# Redesigning a nanobody against a molybdopterin synthase sulfur carrier subunit

The target was the molybdopterin synthase sulfur carrier subunit from Chloroflexota.

Target sequence: MGGIRVLDITVLYFAAYREQSGKTTEKFSLTEASILSDLIDTVLKSHPQIKCSKDRMVAAVNEEYQLHNYPLKNGDMVALIPPVSGGQINQE

Starting nanobody, numbered sequentially: EVQLVESGGGLVQAGGSLGLSCSASGLTVSKNIMGWYRQAPGKQREFVARITIGDVTDYADTVKGRFTISRDNAKNTVYLQMNSLKPEDTAVYYCSSLTPRMTEYWGQGTLVTVSS

Folding the sequences together gives this model.
Amino acid sequence: MGGIRVLDITVLYFAAYREQSGKTTEKFSLTEASILSDLIDTVLKSHPQIKCSKDRMVAAVNEEYQLHNYPLKNGDMVALIPPVSGGQINQE
Amino acid sequence: EVQLVESGGGLVQAGGSLGLSCSASGLTVSKNIMGWYRQAPGKQREFVARITIGDVTDYADTVKGRFTISRDNAKNTVYLQMNSLKPEDTAVYYCSSLTPRMTEYWGQGTLVTVSS
């Protein structure tokens, strides 16, 4: 496949999303100029068992929460953040 | 150092209202998931409300329509307005944050007692 430039993105799954996707990490290839919204669409299509509507999906790119219009770059690490289930953790 | 400090707890009659505040330092409330949880004596801590960086809110079914989470980014403060309070709302209320690094921070809690 020649001529199409893609972004290689690594998705990190946590908690419920890890269970629902069956993965801890996953790599995706998106077209150049893709935004976070495009990645979220791709993840939800690939894993229909993930219980989260697109509008409510919270994501962090390279350890910073971002809105869905955030432009992605090759090599970005995207964490998908599910609701906290129990409130068990103390301060670090 | 991250600190979350709750205030506004107290004794209130059933049917009344109470506003809780959570003052944050060491993190920016507009850049983090912020939430409220509560723990009644002898029960597990339970989710109450959450607000994301995009201002998407979630509520536990038991408080929907009665409680409102909000924030003031200029004061770096999160609020929980509690209306139509019931005795079963009696609990210690905790402010929380989940950072992009998946670290959870918790305040010390503020006691809300709702008398019948």
């Amino acid at each position: 496949m020649g001529g199409i430039r893609v972004l290689d993105i690594t998705v990190l799954y946590f908690a419920a999303y890890r269970e629902q996707s069956g993965k801890t990490t996953e790599k995706f290839s998106l077209t150049e100029a893709s935004i976070l919204s495009d990645l979220i669409d791709t993840v939800l299509k690939s894993h229909p068992q993930i219980k989260c509507s697109k509008d409510r999906m919270v994501a962090a790119v390279n350890e910073e929460y971002q809105l869905h219009n955030y432009p992605l770059k090759n090599g970005d690490m995207v964490a998908l953040i599910p609701p906290v289930s129990g409130g068990q953790i103390n301060q670090e | 150092e991250v600190q979350l400090v709750e205030s506004g707890g107290g004794l209130v009659q059933a049917g009344g209202s109470l506003g809780l505040s959570c003052s944050a330092s060491g993190l920016t409330v507009s850049k983090n998931i912020m939430g409220w949880y509560r723990q009644a004596p002898g029960k597990q801590r339970e989710f109450v409300a959450r607000i994301t960086i995009g201002d998407v809110t979630d509520y536990a079914d038991t408080v929907k329509g009665r409680f409102t989470i909000s924030r003031d980014n200029a004061k770096n403060t999160v609020y929980l307005q509690m209306n139509s309070l019931k005795p079963e709302d009696t609990a210690v209320y905790y402010c929380s944050s989940l950072t992009p690094r998946m670290t959870e921070y918790w305040g010390q809690g503020t006691l809300v007692t709702v008398s019948s």

Every structure and outcome here was predicted by computation, and none was measured in the laboratory.

## 1. T52I and I53V

We began with T52I and I53V in CDR2, and predicted binding was essentially unchanged. The binder's I52 rested against target V58, as threonine had. Next door, valine covered the same target residues as the longer isoleucine: Y65, Q66 and L67. With the contacts much the same, the starting design remained our baseline.

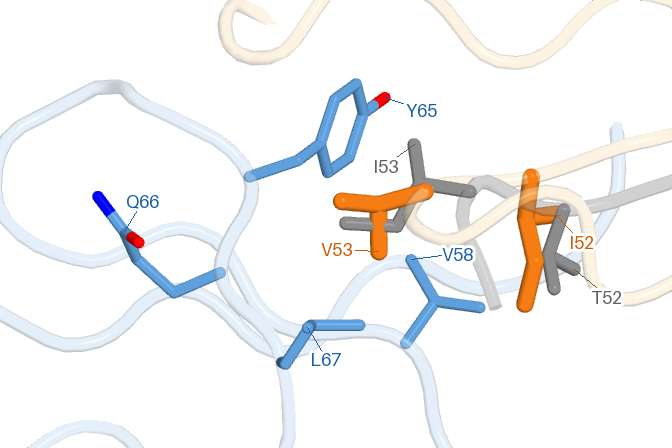
T52I and I53V beside target V58, Y65, Q66 and L67, with old side chains gray, new ones orange and target residues blue. Each close-up shows one of several predicted models, with close polar atoms joined by dashes; the description keeps to bonds found in a majority of the models.

## 2. R50T, M102S and E104K

R50T in CDR2, with M102S and E104K in CDR3, came out roughly level in the prediction. Threonine gave up most of arginine's contact with target P83, although binder I33 and L98 now touched that proline. Serine still met target F14 and I81, and the new lysine hydrogen-bonded to target S85. Gains and losses may have cancelled, and the baseline stood.

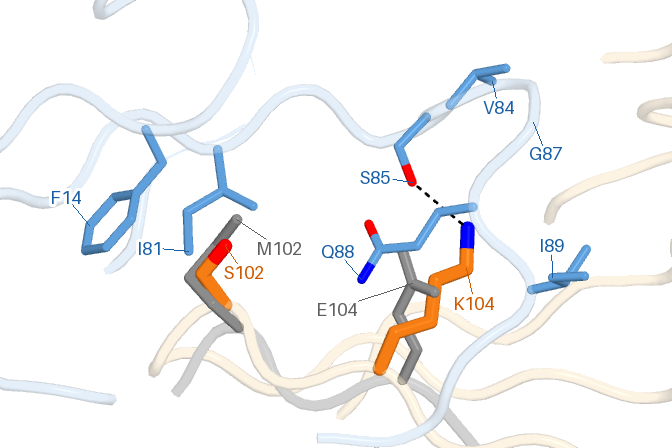
M102S and E104K with target F14, I81, V84 and S85.

## 3. V56S, D58R and M102A

Next came V56S and D58R in CDR2 and M102A in CDR3, and predicted binding was stronger. Binder position 56 went from grazing the target to having no steady contact, while alanine kept methionine's partners, target F14 and I81.

The charge reversal was more surprising. Binder D58 had formed a salt bridge with target R56. Arginine lay against that residue despite their like charges, and paired with target E92 instead. The pose also shifted: binder T57 lost its backbone hydrogen bond to target R56, while binder L98 reached target P83 and binder E104 bonded to target S85. No single mutation could take the credit, and all three entered the baseline.

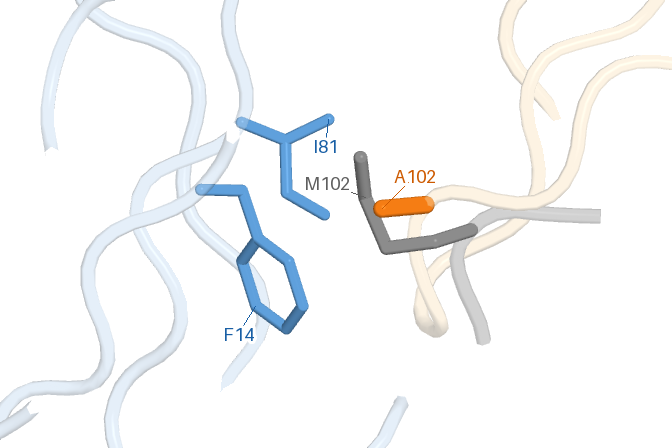
M102A beside target F14 and I81.

## 4. I53V, R58D and A102G

With I53V, R58D and A102G, the design came out far behind in the prediction. Aspartate restored the salt bridge to target R56 but gave up the one to E92. Valine held only target Y65, losing Q66 and L67, and glycine, with no side chain, scarcely reached target F14 and I81. An attractive charge pair apparently could not offset these losses, so we kept the baseline.

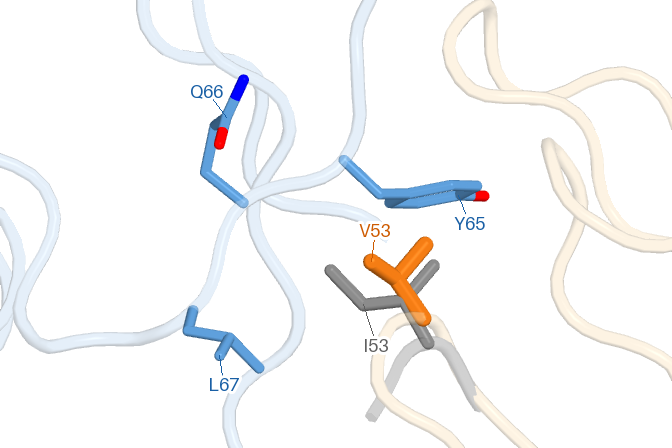
I53V with target Y65, Q66 and L67.

## 5. Y59N and T99I

Y59N in CDR2 and T99I in CDR3 were expected to hurt badly. The variant could not be placed reliably on the target, leaving no new contacts to read. Binder Y59 had had no steady partner, whereas T99 had made a backbone hydrogen bond to target Y65. Isoleucine has the same backbone atoms, so the contacts did not explain the loss. Neither mutation was kept.

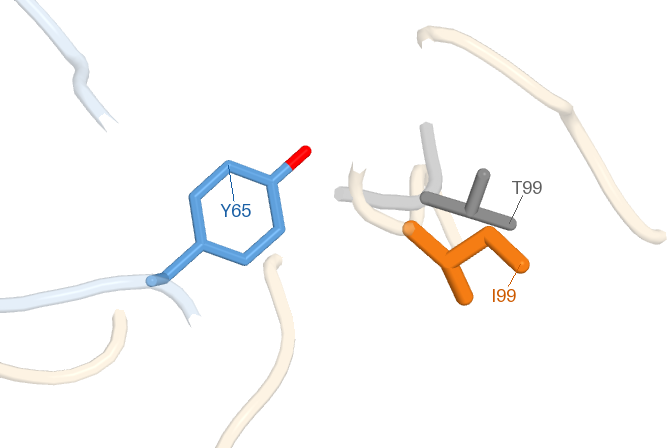
T99I next to target Y65.

## 6. I33L and L98I

I33L in CDR1 and L98I in CDR3 put the design ahead in the prediction. Binder L33 kept target Y65 but eased away from V58. I98 preserved the backbone hydrogen bond to Y65 and the packing against target I81 and V84, while releasing P83.

Elsewhere, binder R50 gained a hydrogen bond to the backbone of target R56, and framework F47 met target E92. Binder P100 traded target E64 for A60, and binder A102 lost target I81. Leucine and isoleucine differ only in branching, so perhaps the new shapes seated the loops better. The pair joined the baseline.

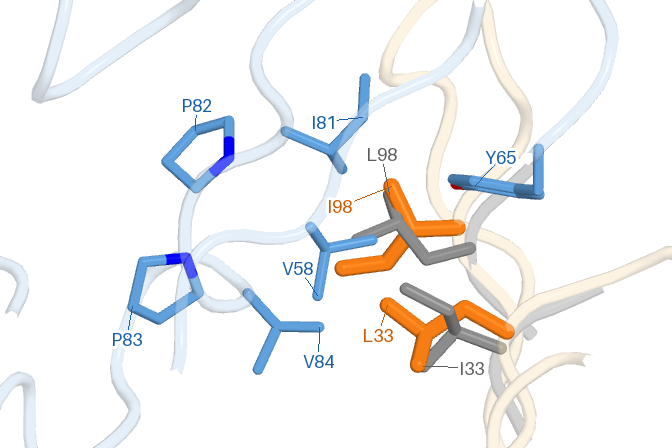
I33L and L98I among target V58, Y65, I81, P83 and V84.

## 7. I53F and G54Y

Predicted binding was much weaker with I53F and G54Y in CDR2. Phenylalanine still covered target Y65, Q66 and L67, and tyrosine pressed against L67, which glycine had only brushed. But binder R50 lost its bond to target R56, and framework Y37 and Q44 lost contacts with target E92 and Q88. The two rings may have nudged the nanobody out of position. The baseline stayed.

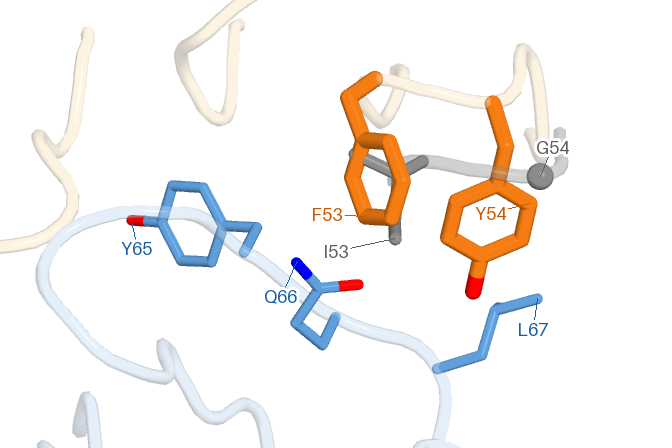
I53F and G54Y beside target Y65, Q66 and L67.

## 8. L33N and R58T

The pairing of L33N and R58T fell far behind in the prediction. Polar asparagine hardly touched target Y65, where leucine had offered a hydrophobic surface. In this baseline, binder R58 reached target D55, forming a salt bridge and a hydrogen bond to its backbone. Short, neutral threonine made neither and only skimmed target R56. Either loss could have mattered, and both mutations were dropped.

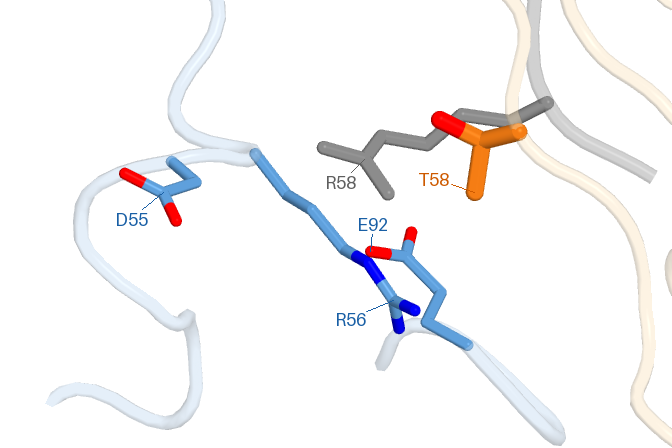
R58T with target D55, R56 and E92.

## 9. T99S and A102L

Together, T99S and A102L in CDR3 were expected to hurt considerably. Leucine added target I81 to alanine's contact with F14, but serine lost the backbone hydrogen bond to target Y65. The framework contacts with target E92 and Q88 also went. Threonine's branch may have helped shape the loop, although this pair could not establish that. We stayed with the baseline.

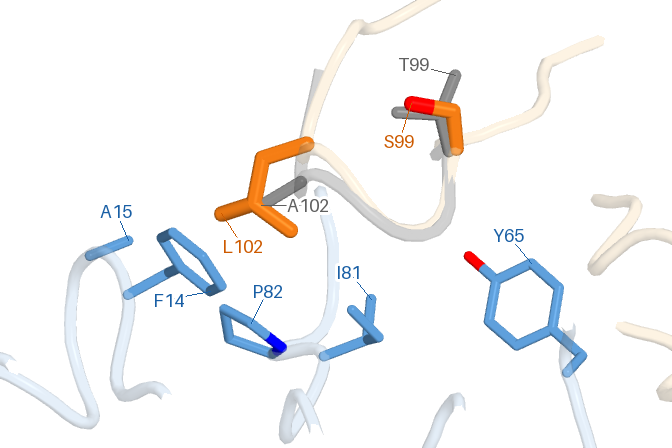
T99S and A102L near target F14, Y65 and I81.

## 10. T52G and I53L

T52G with I53L gave weaker predicted binding. Glycine removed threonine's faint contact with target V58, and leucine kept target Q66 and L67 but lost Y65. Binder P100 also left target A60. CDR2 plausibly fitted this largely hydrophobic patch less closely, and the baseline was retained.

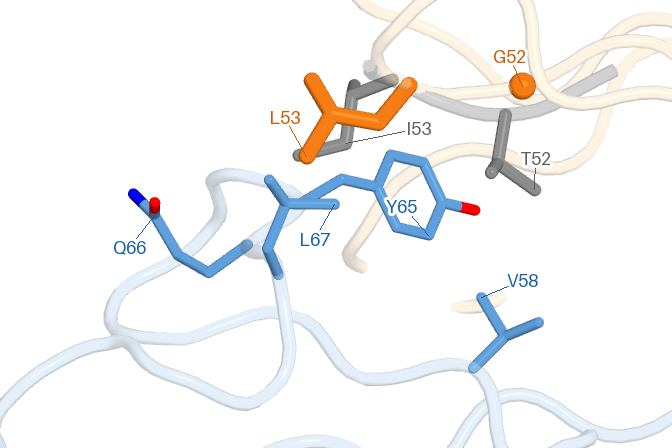
T52G and I53L with target V58, Y65, Q66 and L67.

## 11. L33A, I53L and E104A

L33A, I53L and E104A left the design well behind in the prediction, by a large margin and without a trustworthy binding position. Binder L33 and I53 had both leaned on target Y65, while E104 had touched target V84 and hydrogen-bonded to S85. Alanine offers little packing and no side-chain hydrogen bonds, so several supports may have gone at once. Nothing was carried forward.

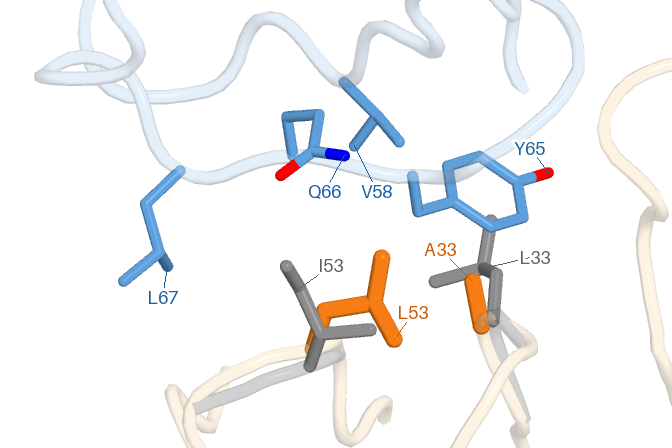
L33A and I53L laid onto the baseline pose, near target V58, Y65, Q66 and L67.

## 12. R58D and I98L

Restoring two starting residues, through R58D and I98L, made predicted binding much weaker. Leucine matched isoleucine's contacts with target Y65, I81 and V84. Aspartate again paired with target R56 but lost the bonds to D55, and framework Y37 and F47 lost target E92 and Q91. The contacts pointed toward binder position 58, without isolating it. The baseline held.

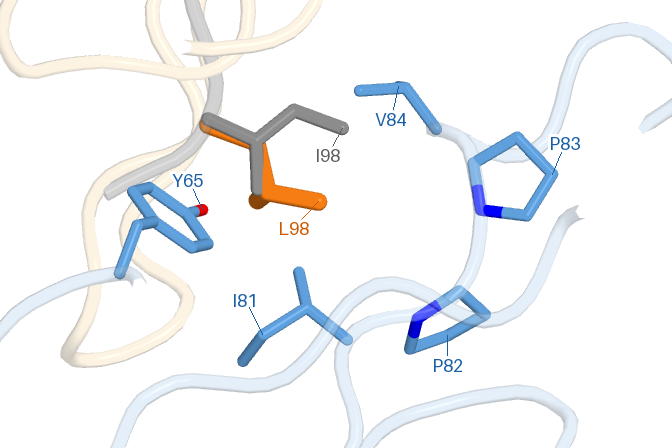
I98L among target Y65, I81, P83 and V84.

## 13. I53N and R58S

The combination of I53N and R58S was expected to hurt severely, and no dependable arrangement of the complex emerged. Binder I53 had covered target Y65, Q66 and L67, and binder R58 had paired with target D55. Small polar residues probably supplied neither the hydrophobic surface nor the long, charged reach. We set both aside.

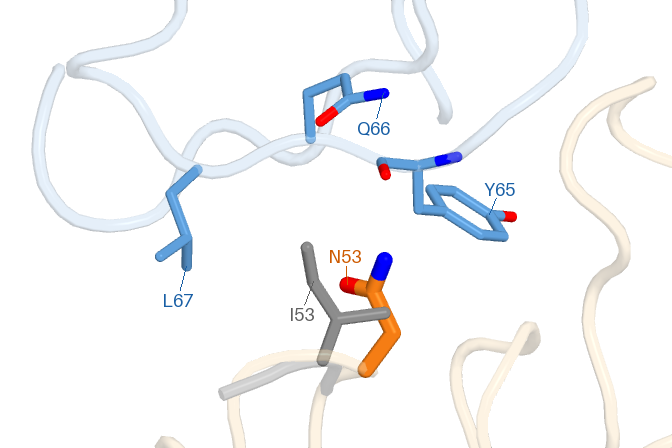
I53N laid onto the baseline pose, beside target Y65, Q66 and L67.

## 14. R50K, G54F and E104S

For R50K, G54F and E104S, predicted binding was far weaker, and the nanobody's placement was uncertain. Binder R50 had bonded to the backbone of target R56, and binder E104 to target S85. Their shorter replacements may not have reached, or phenylalanine may have crowded the turn near target L67. The causes could not be separated, and the baseline remained.

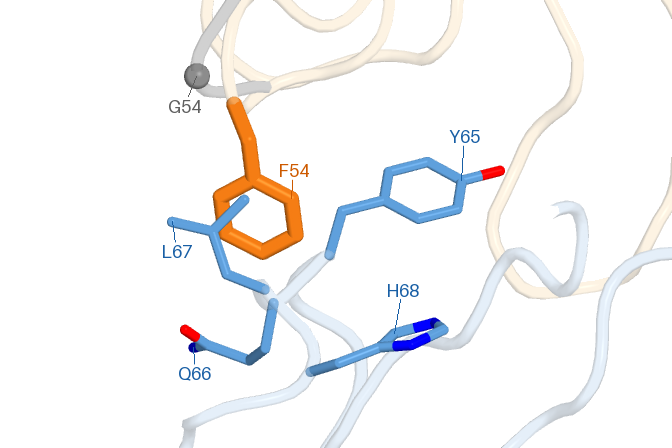
G54F laid onto the baseline pose, near target Y65, Q66, L67 and H68.

## 15. T52I and I53V

T52I and I53V returned on the updated baseline, and this time they were expected to help. Binder T52 had by now been only grazing target V58, and the larger, nonpolar isoleucine made firm contact. Valine kept target Y65, Q66 and L67. Framework contacts with target Q88, Q91 and E92 were lost, so losing those did not always mean a setback.

Why the difference from round 1? Perhaps the intervening mutations had left a gap for isoleucine to fill. The same change can fare differently in a new setting, and this pair entered the baseline.

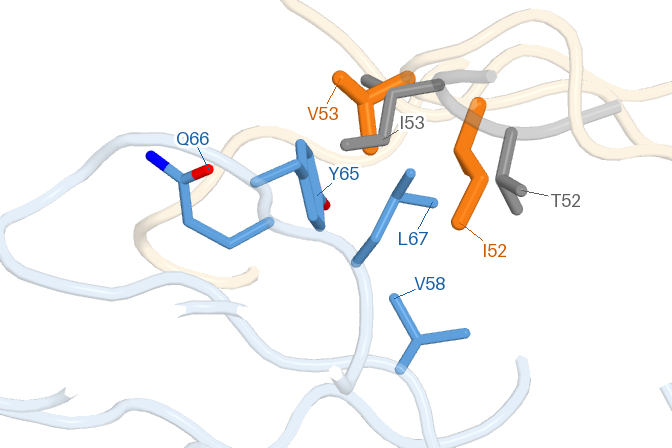
T52I and I53V against target V58, Y65, Q66 and L67.

## 16. L33Y, R50L and R58K

With L33Y, R50L and R58K, the design trailed far behind in the prediction. Tyrosine kept leucine's contacts with target V58 and Y65, but L50 had no side-chain donor for the backbone of target R56. Lysine, although still positive, lost the bonds to target D55. The pose shifted and binder V53 left target L67. Charge alone seemed insufficient at binder position 58, and the baseline was unchanged.

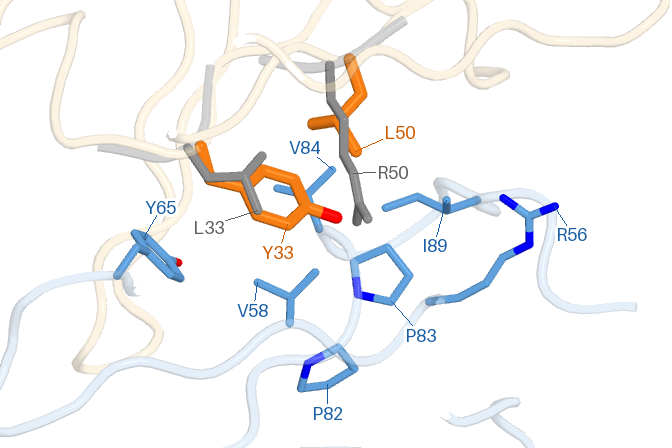
L33Y and R50L near target R56, V58, Y65 and P83.

## The resulting design and what the target favors

The best design came from round 15 and carried I33L, T52I, I53V, V56S, D58R, L98I and M102A. Its predicted binding was much stronger than at the start, and its interface was modelled with confidence.

Final sequence: EVQLVESGGGLVQAGGSLGLSCSASGLTVSKNLMGWYRQAPGKQREFVARIIVGDSTRYADTVKGRFTISRDNAKNTVYLQMNSLKPEDTAVYYCSSITPRATEYWGQGTLVTVSS

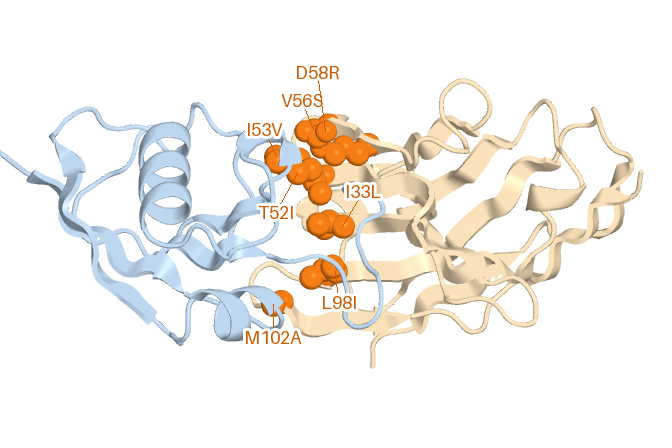
The final complex, with the target pale blue, the binder pale orange and the side chains that differ from the start as orange spheres.

The predictions favored medium-sized aliphatic side chains around target V58, Y65 and L67, supplied by binder L33, I52 and V53. In CDR3, they favored I98 against target I81 and V84, with the backbones of I98 and T99 bonding to target Y65. Binder A102 was enough to touch target F14. Binder P100 and R101, never varied, met target E63, while binder Y37, E104 and W106 surrounded target V84.

At the polar edge, the predictions favored arginine at binder position 58, paired with target D55, alongside binder R50 bonding to the backbone of target R56. Every variant that replaced binder R58 fell far behind, even those forming a salt bridge to target R56.

Because mutations always came in groups, the warnings are tentative. The predictions argued against aromatic rings at binder positions 33, 53 and 54, asparagine at 33 or 53, and replacing T99. Overall, they favored a close aliphatic fit around target Y65, intact backbone hydrogen bonds and an arginine reaching target D55.